# Mutating a nanobody against an ArsR family regulator

The target is an ArsR family transcriptional regulator from Sulfuracidifex metallicus, possibly a single domain of it: MDQKAMVEEEIITLLKEGSLTSTEIMEKVIRKGIDATAEDIRQVLADMVREGKVNKKVDYDKKKFIFYLNVES

The starting binder is a nanobody (VHH), numbered sequentially rather than by an antibody scheme: QVQLQESGGGLVQAGGSLRLSCAKSGRKVVILSVGWFRQAPGKEREFVAAIFTYTDRTNYADSVKGRFTILRDKGMNTAYLQMNSLEPEDTAVYYCAASEYFTTTPGKYDFWGQGTQVTVSS

Backbone model:
């Protein structure tokens, strides 16, 4: 399993528990010990949003974008 | 509670094809893997195929690669196992399962169907 796949799976696993900012995602992925730079993680996250795997919206309380999953039935 | 129901099993001649279906119903839970497992009499349950949700990555046991295809219906609660070029060694009870993890390990699958018999005759 390559680096992109490992990062994607971790991002989805994190977002299963709730929405997160990009900074929170990067910190949590790095803390898991996945061999990826913050830049790599940011790029993977952006790709996932473009591909429709992850959604992005404004969180007005945090004044930041937050990322989340749609629950598939 | 999450419920899974398999269908499409039956008797088929060697070289034939079957398509199994797995319908998921009940409580909405974030599922990260949908898998098919099988168990022949006197043998342990073994992994056949899995599809990971959100990424659509698929994984297959070596014994079925190129012959079986796992699919899921986007937006619907159904997964399929298309089984081609069936061999007598494919005879087993086939189980659909779902996991809250990205995994092919049966012990990490939390939700299981009751199974459907597939019998491949010579």
């Amino acid at each position: 399993m390559d680096q992109k796949a490992m990062v994607e799976e971790e991002i989805i696993t994190l977002l299963k528990e709730g929405s997160l900012t990009s900074t929170e995602i990067m910190e949590k992925v790095i803390r898991k010990g996945i061999d990826a730079t913050a830049e790599d993680i940011r790029q993977v996250l952006a790709d996932m949003v473009r591909e429709g795997k992850v959604n992005k919206k404004v969180d007005y309380d945090k004044k930041k974008f937050i990322f989340y999953l749609n629950v598939e039935s | 509670q999450v419920q899974l129901q398999e269908s499409g099993g039956g008797l088929v001649q060697a070289g034939g094809s079957l398509r199994l279906s797995c319908a998921k119903s009940g409580r909405k839970v974030v599922i990260l893997s949908v898998g098919w497992f099988r168990q022949a009499p006197g043998k342990e349950r073994e992994f056949v195929a899995a599809i990971f949700t959100y990424t659509d990555r698929t994984n297959y046991a070596d014994s079925v690669k190129g012959r079986f295809t796992i699919l899921r219906d986007k937006g619907m609660n159904t997964a399929y196992l298309q089984m081609n070029s069936l061999e007598p060694e494919d005879t087993a009870v086939y189980y659909c399962a779902a996991s809250e993890y990205f995994t092919t390990t049966p012990g990490k699958y939390d939700f299981w169907g009751q199974g459907t018999q597939v019998t491949v005759s010579s």

The site has a helical part, with target A5, E8, E9, I12, T13 and K16, and a loop part, with target K53 and the tail from L69 to S73. It mixes charged side chains, a few nonpolar ones and accessible backbone. At the start, the binder meets it with all three CDRs and framework residues K24, R72 and N77. All structures and binding effects described here come from prediction, and none from laboratory measurement.

## K28G/L32I/E100N

In the binder's CDR1, K28 rests against target S73, and L32 grazes target I12, T13 and K16. In CDR3, E100 holds target K16 through a salt bridge and a backbone hydrogen bond.

The mutant is predicted to bind far more weakly, and it has no reliable placement on the target. Asparagine cannot keep the salt bridge, but with three mutations at once the loss cannot be assigned to any one.

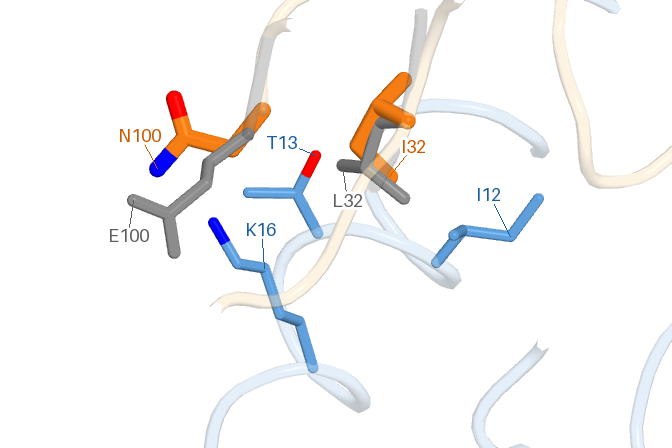
L32I and E100N on the earlier pose near target I12, T13 and K16, with old side chains gray, new ones orange and target residues blue. The close-ups each come from a single predicted structure, whose polar contacts are dashed; a bond that most other predictions lack is treated as absent in the text.

## G26S/K28G/L32I

The same two CDR1 mutations are paired with serine at binder G26, which has no lasting contact with the target.

This combination is computed to be strongly unfavorable, and its pose is uncertain. E100 is intact here, so a large loss does not require removing its charge.

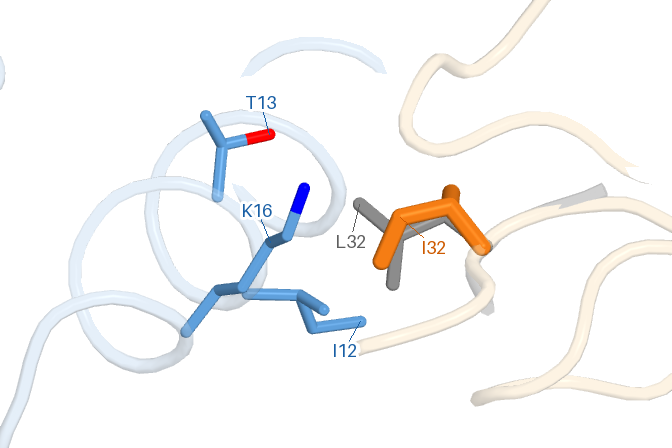
L32I on the earlier pose beside target I12, T13 and K16.

## V30I/F52N/Y54K

Binder V30 in CDR1 lies against target K16 and V71. In CDR2, F52 covers target E9, while Y54 packs against target I12, L69 and E72 and hydrogen bonds to the backbone of target N70.

The modelled interface deteriorates sharply, leaving no dependable pose. Two aromatic rings give way to polar side chains, which probably removes much of the packing that links the target's helix and tail.

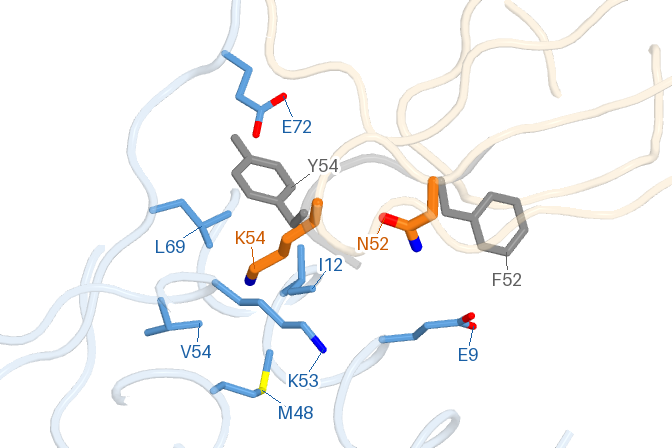
Y54K and F52N on the earlier pose among target E9, I12, K53 and L69.

## R57E/F102M

Binder R57 in CDR2 forms a salt bridge with target E9, and F102 in CDR3 sits on target E9 and I12.

The pair comes out far behind in the prediction, with no trustworthy pose. The charge reversal puts one acid near another, and methionine lacks the flat face of a ring. Either could contribute.

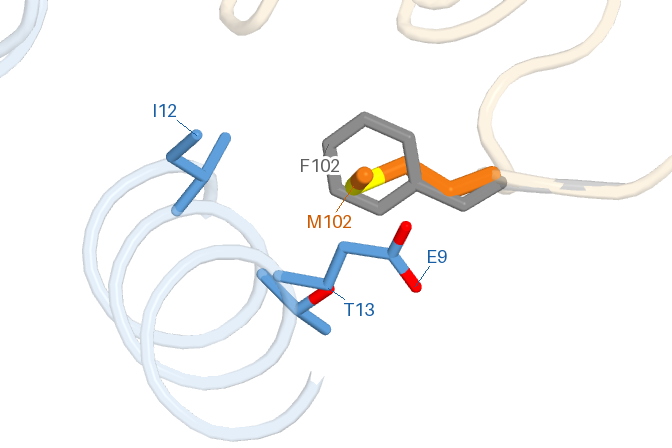
F102M on the earlier pose next to target E9, I12 and T13.

## F102Y

This mutation adds only a hydroxyl to the binder ring that covers target E9 and I12.

It is predicted to diminish binding, and the placement becomes uncertain. The hydroxyl may lack room or a partner there, though no dependable contacts are available to confirm this.

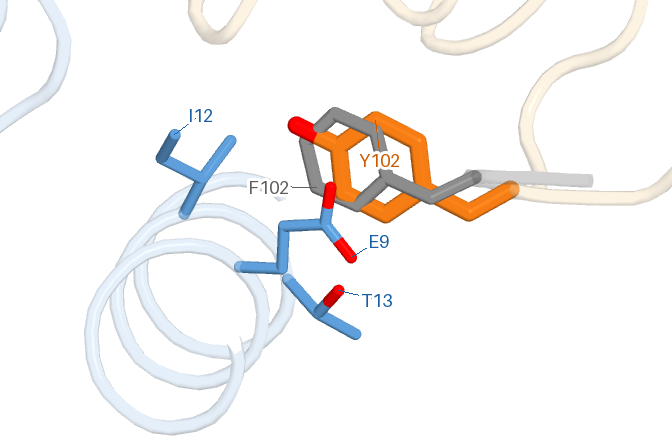
F102Y beside target E9, I12 and T13.

## F102I

The same binder ring, over target E9 and I12, is replaced by a branched aliphatic side chain.

Predicted binding is much weaker, and no pose is convincing. Being nonpolar is evidently not enough. Taken with tyrosine, this suggests that the spot suits a flat, unsubstituted ring.

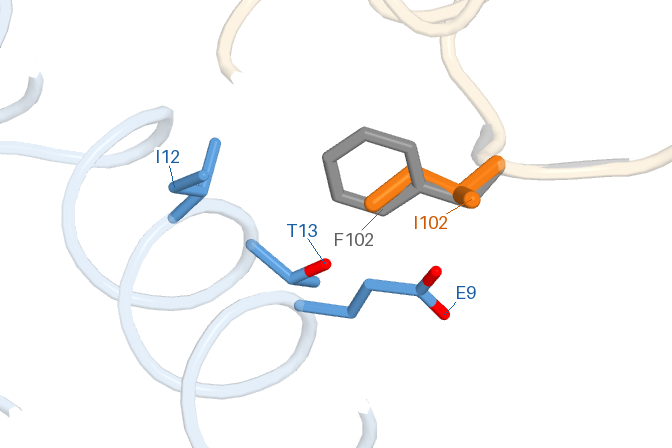
F102I on the earlier pose against target E9, I12 and T13.

## K28G/L32I

These two CDR1 mutations now appear without a third. Binder K28 touches target S73, and L32 lies at the edge of target I12, T13 and K16.

The result is computed to be very unfavorable, again without a settled pose. The pair is therefore sufficient for a large loss in the starting design.

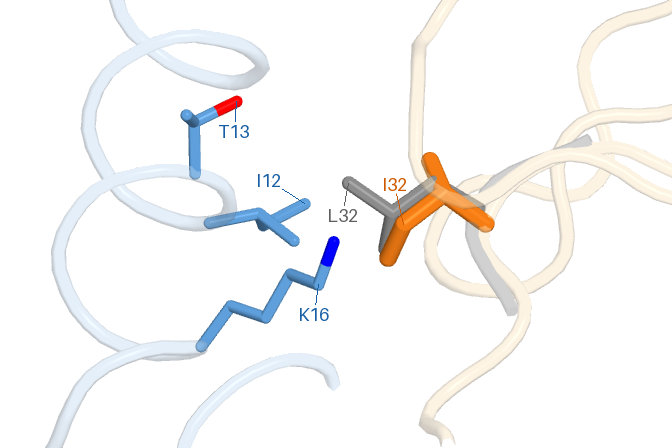
L32I on the earlier pose facing target I12, T13 and K16.

## K28G

On its own, this mutation removes the binder side chain that leans on target S73.

The mutant comes out behind in the prediction, though by less than the pair, and its position is unreliable. Glycine gives up a contact and loosens the backbone, perhaps with nothing in this version of CDR1 to compensate.

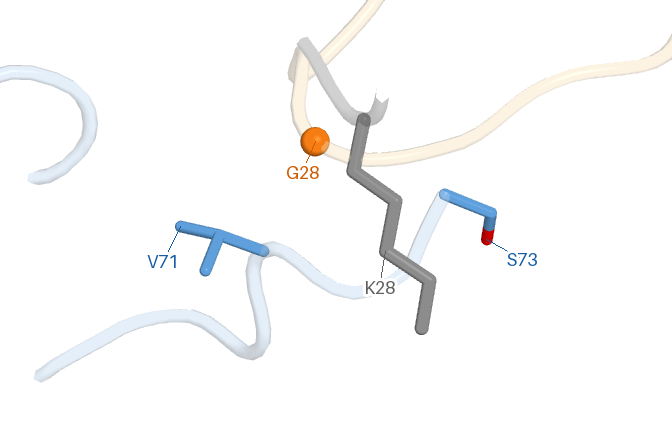
K28G near target V71 and S73.

## V34E/F52D/F102Y

Binder V34 makes no regular target contact, while F52 and F102 both lie on target E9, with F102 also reaching I12.

The modelled interface deteriorates badly and has no well-defined pose. F102Y is already unfavorable alone. Aspartate at 52 may be repelled by target E9, and glutamate at 34 may disturb the nanobody's own packing.

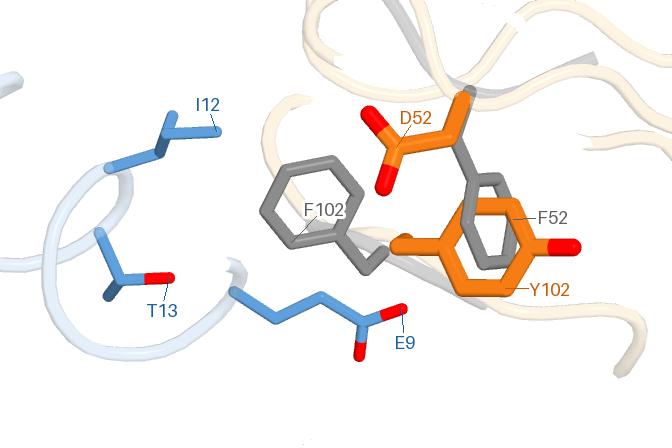
F102Y and F52D on the earlier pose around target E9, I12 and T13.

## Y54R/T55N/F102D

Binder Y54 and F102 both pack on target I12, and T55 only brushes target E8, I12 and K53.

These mutations are predicted to diminish binding greatly, and no credible pose emerges. Both rings on target I12 become charged groups, a likely mismatch for a nonpolar side chain. The effect of T55N cannot be separated.

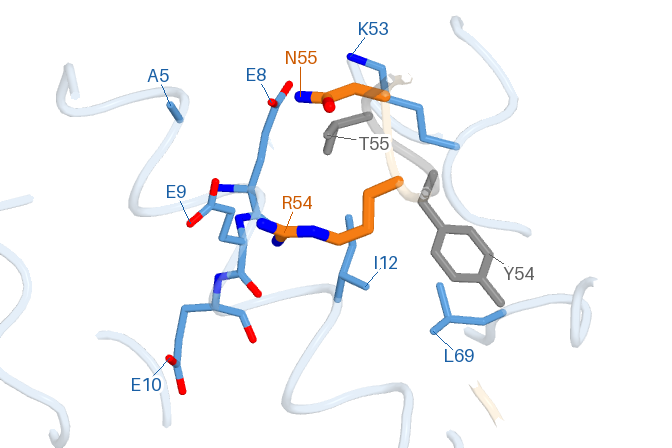
Y54R and T55N on the earlier pose near target E8, I12, K53 and L69.

## L32I

This single mutation moves the branch point of a binder side chain that only skims target I12, T13 and K16.

It comes out well behind in the prediction, a large loss with no secure pose. Such light contacts do not explain it. Branching next to the backbone may fit poorly with CDR1 as it is arranged in the starting design.

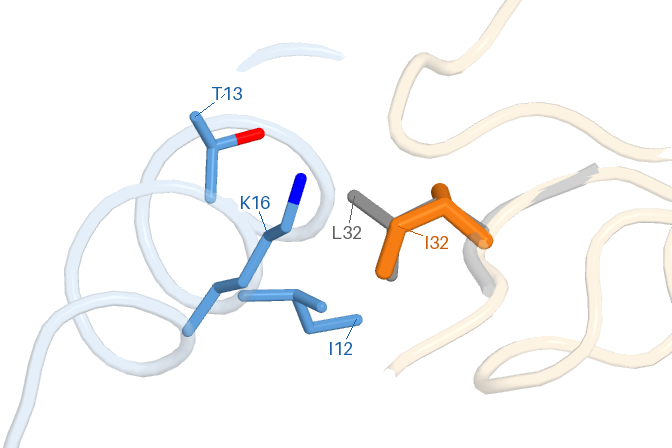
L32I alone on the earlier pose, with target I12, T13 and K16.

## Y54W/R57L/F102L

Binder Y54 spans target I12 and the tail, R57 pairs with target E9, and F102 covers target E9 and I12.

The mutant is predicted to bind much more weakly, with its placement unresolved. All three replacements are hydrophobic, but they remove a hydroxyl and a charge and reshape the packing. Nonpolar surface does not appear to substitute for those specific features.

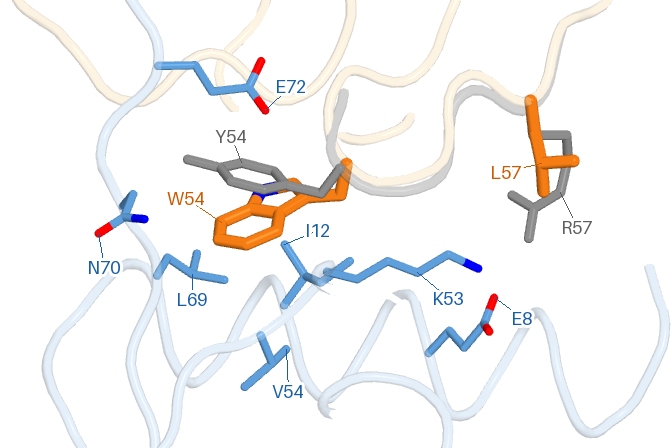
Y54W and R57L on the earlier pose among target E8, I12, K53, L69 and N70.

## G26S/K28G/Y101T

The starting design is still the best design so far. Binder G26 and CDR3 residue Y101 have no persistent target contacts, while K28 rests on target S73.

The modelled interface improves greatly, and all three mutations are carried forward. S26 hydrogen bonds to target E72, with one bond involving backbone, while G28 and T101 make no steady contact. The salt bridge to target E72 passes from binder R72 to binder K24, and binder N77 lets go of target S73. Binder L32 now packs on target I12, and Y54 on target N70.

The target's tail seems to find a new seat along CDR1. No single mutation can take the credit. K28G is unfavorable alone, and G26S/K28G fares badly alongside L32I, so the combination matters.

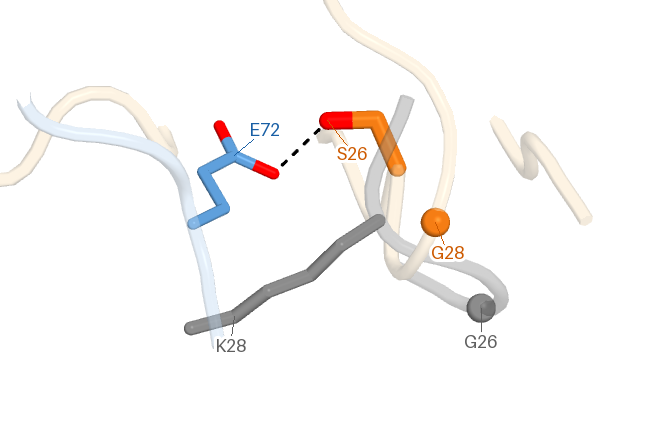
G26S and K28G at target E72, with the old binder laid onto the new pose.

## F52Y

In the new best design so far, a hydroxyl is added to binder F52, which lies on target E9.

Predicted binding is essentially unchanged, and the mutation is not kept. Y52 makes only glancing contact with target E9, which suggests that close packing at this position matters little.

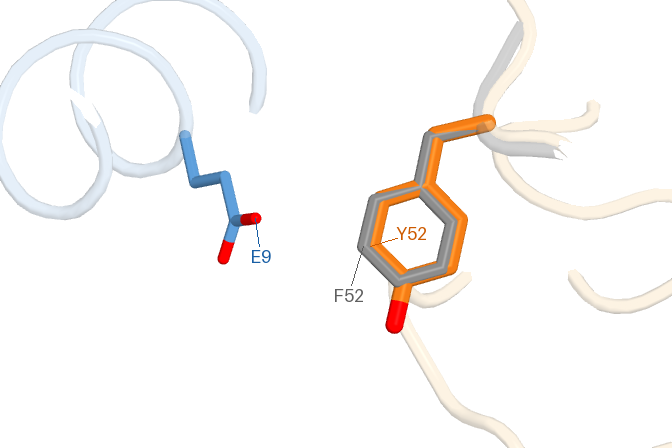
F52Y next to target E9.

## Y54L/R57L

Binder Y54 now packs on target I12, L69 and N70 and retains its hydrogen bond to the N70 backbone. Binder R57 lies on target A5 and forms salt bridges with target E8 and E9.

The double mutant is computed to be highly unfavorable and cannot be placed with confidence. Leucine can supply neither the hydrogen bond nor the salt bridges, so CDR2 probably loses its polar anchors on both tail and helix.

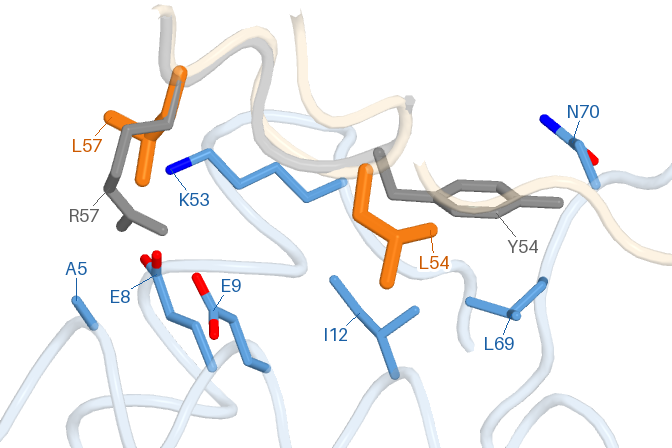
Y54L and R57L on the earlier pose near target E8, E9, I12, L69 and N70.

## Y54F

This mutation removes just the hydroxyl from binder Y54, which packs on target I12, L69 and N70 and bonds to the N70 backbone.

The mutant is predicted to bind far more weakly. F54 still packs on target I12 and L69, but the N70 contacts are gone. So are the salt bridge from binder K24 and the hydrogen bonds from binder S26, all to target E72. The hydroxyl likely pins the tail where CDR1 can grip it, so one small group supports several contacts.

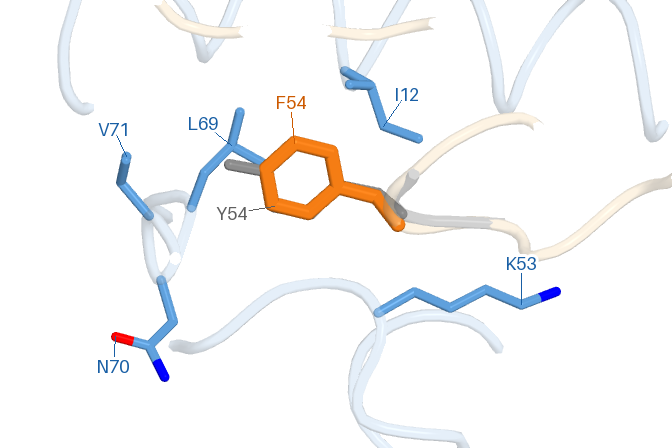
Y54F among target I12, K53, L69, N70 and V71.

## S26A/E100N

Binder S26 makes two kinds of hydrogen bond to target E72. Binder E100 has a backbone hydrogen bond to target K16, but in this design no salt bridge.

The pair is predicted to boost binding and becomes the best design so far. A26 and N100 both keep the backbone hydrogen bonds. The serine's side-chain bond disappears, as does the packing of binder L32 on target K16 and of Y54 on target N70.

The contacts do not explain the gain, and neither mutation is tested alone. The serine hydroxyl and the glutamate charge do appear dispensable here.

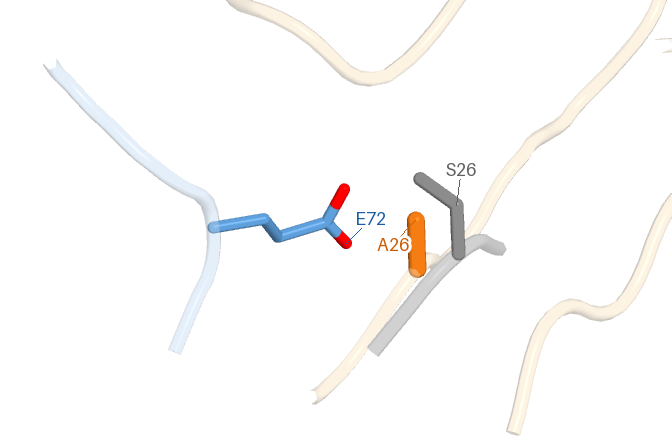
S26A beside target E72.

## Y54V/R57M

Binder Y54 packs on target I12 and L69 and bonds to the N70 backbone. Binder R57 contacts target A5 and pairs with target E9.

The modelled interface deteriorates severely, and no reliable pose remains. Valine is probably too short to span the gap and has no hydroxyl, while methionine offers length without arginine's charge.

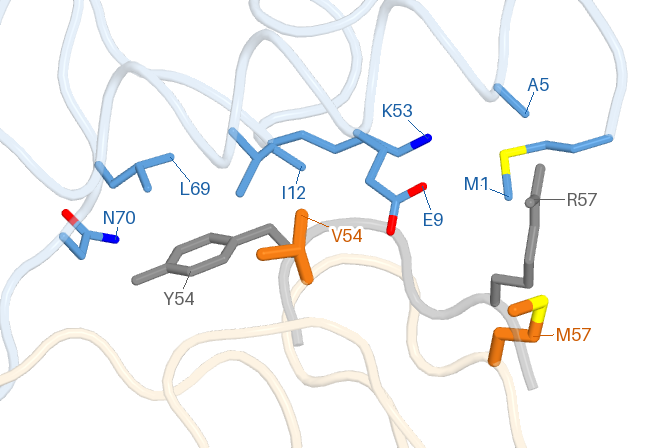
Y54V and R57M on the earlier pose near target A5, E9, I12, L69 and N70.

## L32I

This mutation is now made in the altered CDR1, where binder L32 packs on target I12.

It comes out ahead in the prediction and is kept. I32 still packs on target I12, and binder G28 gains a backbone-to-backbone hydrogen bond with target E72. Binder R57 also comes close to target K53, a like-charge approach that does not cancel the gain.

The same mutation causes a large predicted loss in the starting design. Its effect thus depends on the surrounding sequence, and here it may help shape CDR1 to lie along the tail.

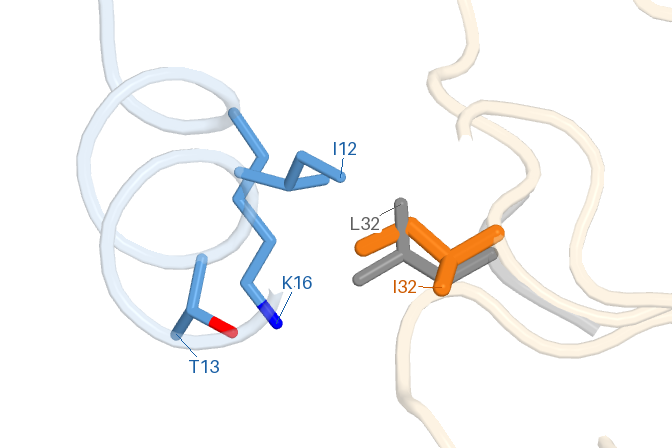
L32I with target I12, T13 and K16.

## The final design

The best design overall carries G26A/K28G/L32I/E100N/Y101T: QVQLQESGGGLVQAGGSLRLSCAKSARGVVIISVGWFRQAPGKEREFVAAIFTYTDRTNYADSVKGRFTILRDKGMNTAYLQMNSLEPEDTAVYYCAASNTFTTTPGKYDFWGQGTQVTVSS

It is predicted to bind far more tightly than the starting design, and its modelled interface is confident.

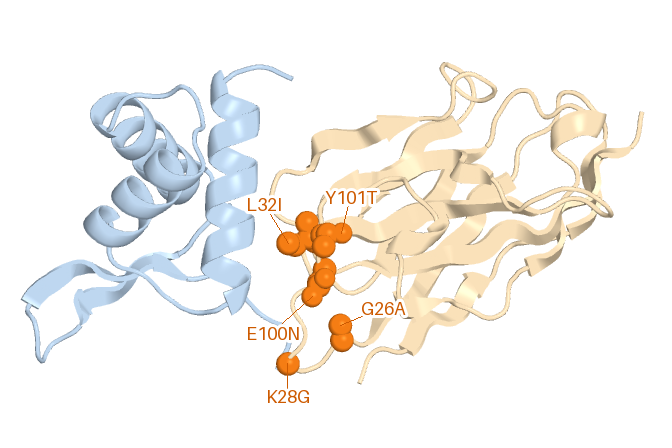
The final complex, with the target pale blue, the binder pale orange and side chains that differ from the start as orange spheres.

## What this target wants

The predictions favor a binder that covers target I12 while holding the tail from L69 to E72. Binder position 54 links the two and calls for tyrosine, with its ring on target I12 and L69 and its hydroxyl available to the N70 backbone. Position 102 is best served by phenylalanine over target E9 and I12. Arginine at 57 complements target E8 and E9, although it is only ever replaced together with other residues.

Along the tail, the predictions favor K24 paired with target E72 and small residues at 26 and 28, which bond to E72 through backbone. Isoleucine at 32 helps only in the later design, where the tail already lies along CDR1. At target K16, packing from V30 and a backbone hydrogen bond from position 100 suffice without a salt bridge. Position 52 tolerates either phenylalanine or tyrosine.

The predictions argue against removing the Y54 hydroxyl, replacing F102 even with similar residues, or putting acids near target E9. They also caution against judging a CDR1 mutation apart from its neighbors, since K28G and L32I are each unfavorable in the starting design and both belong to the final one.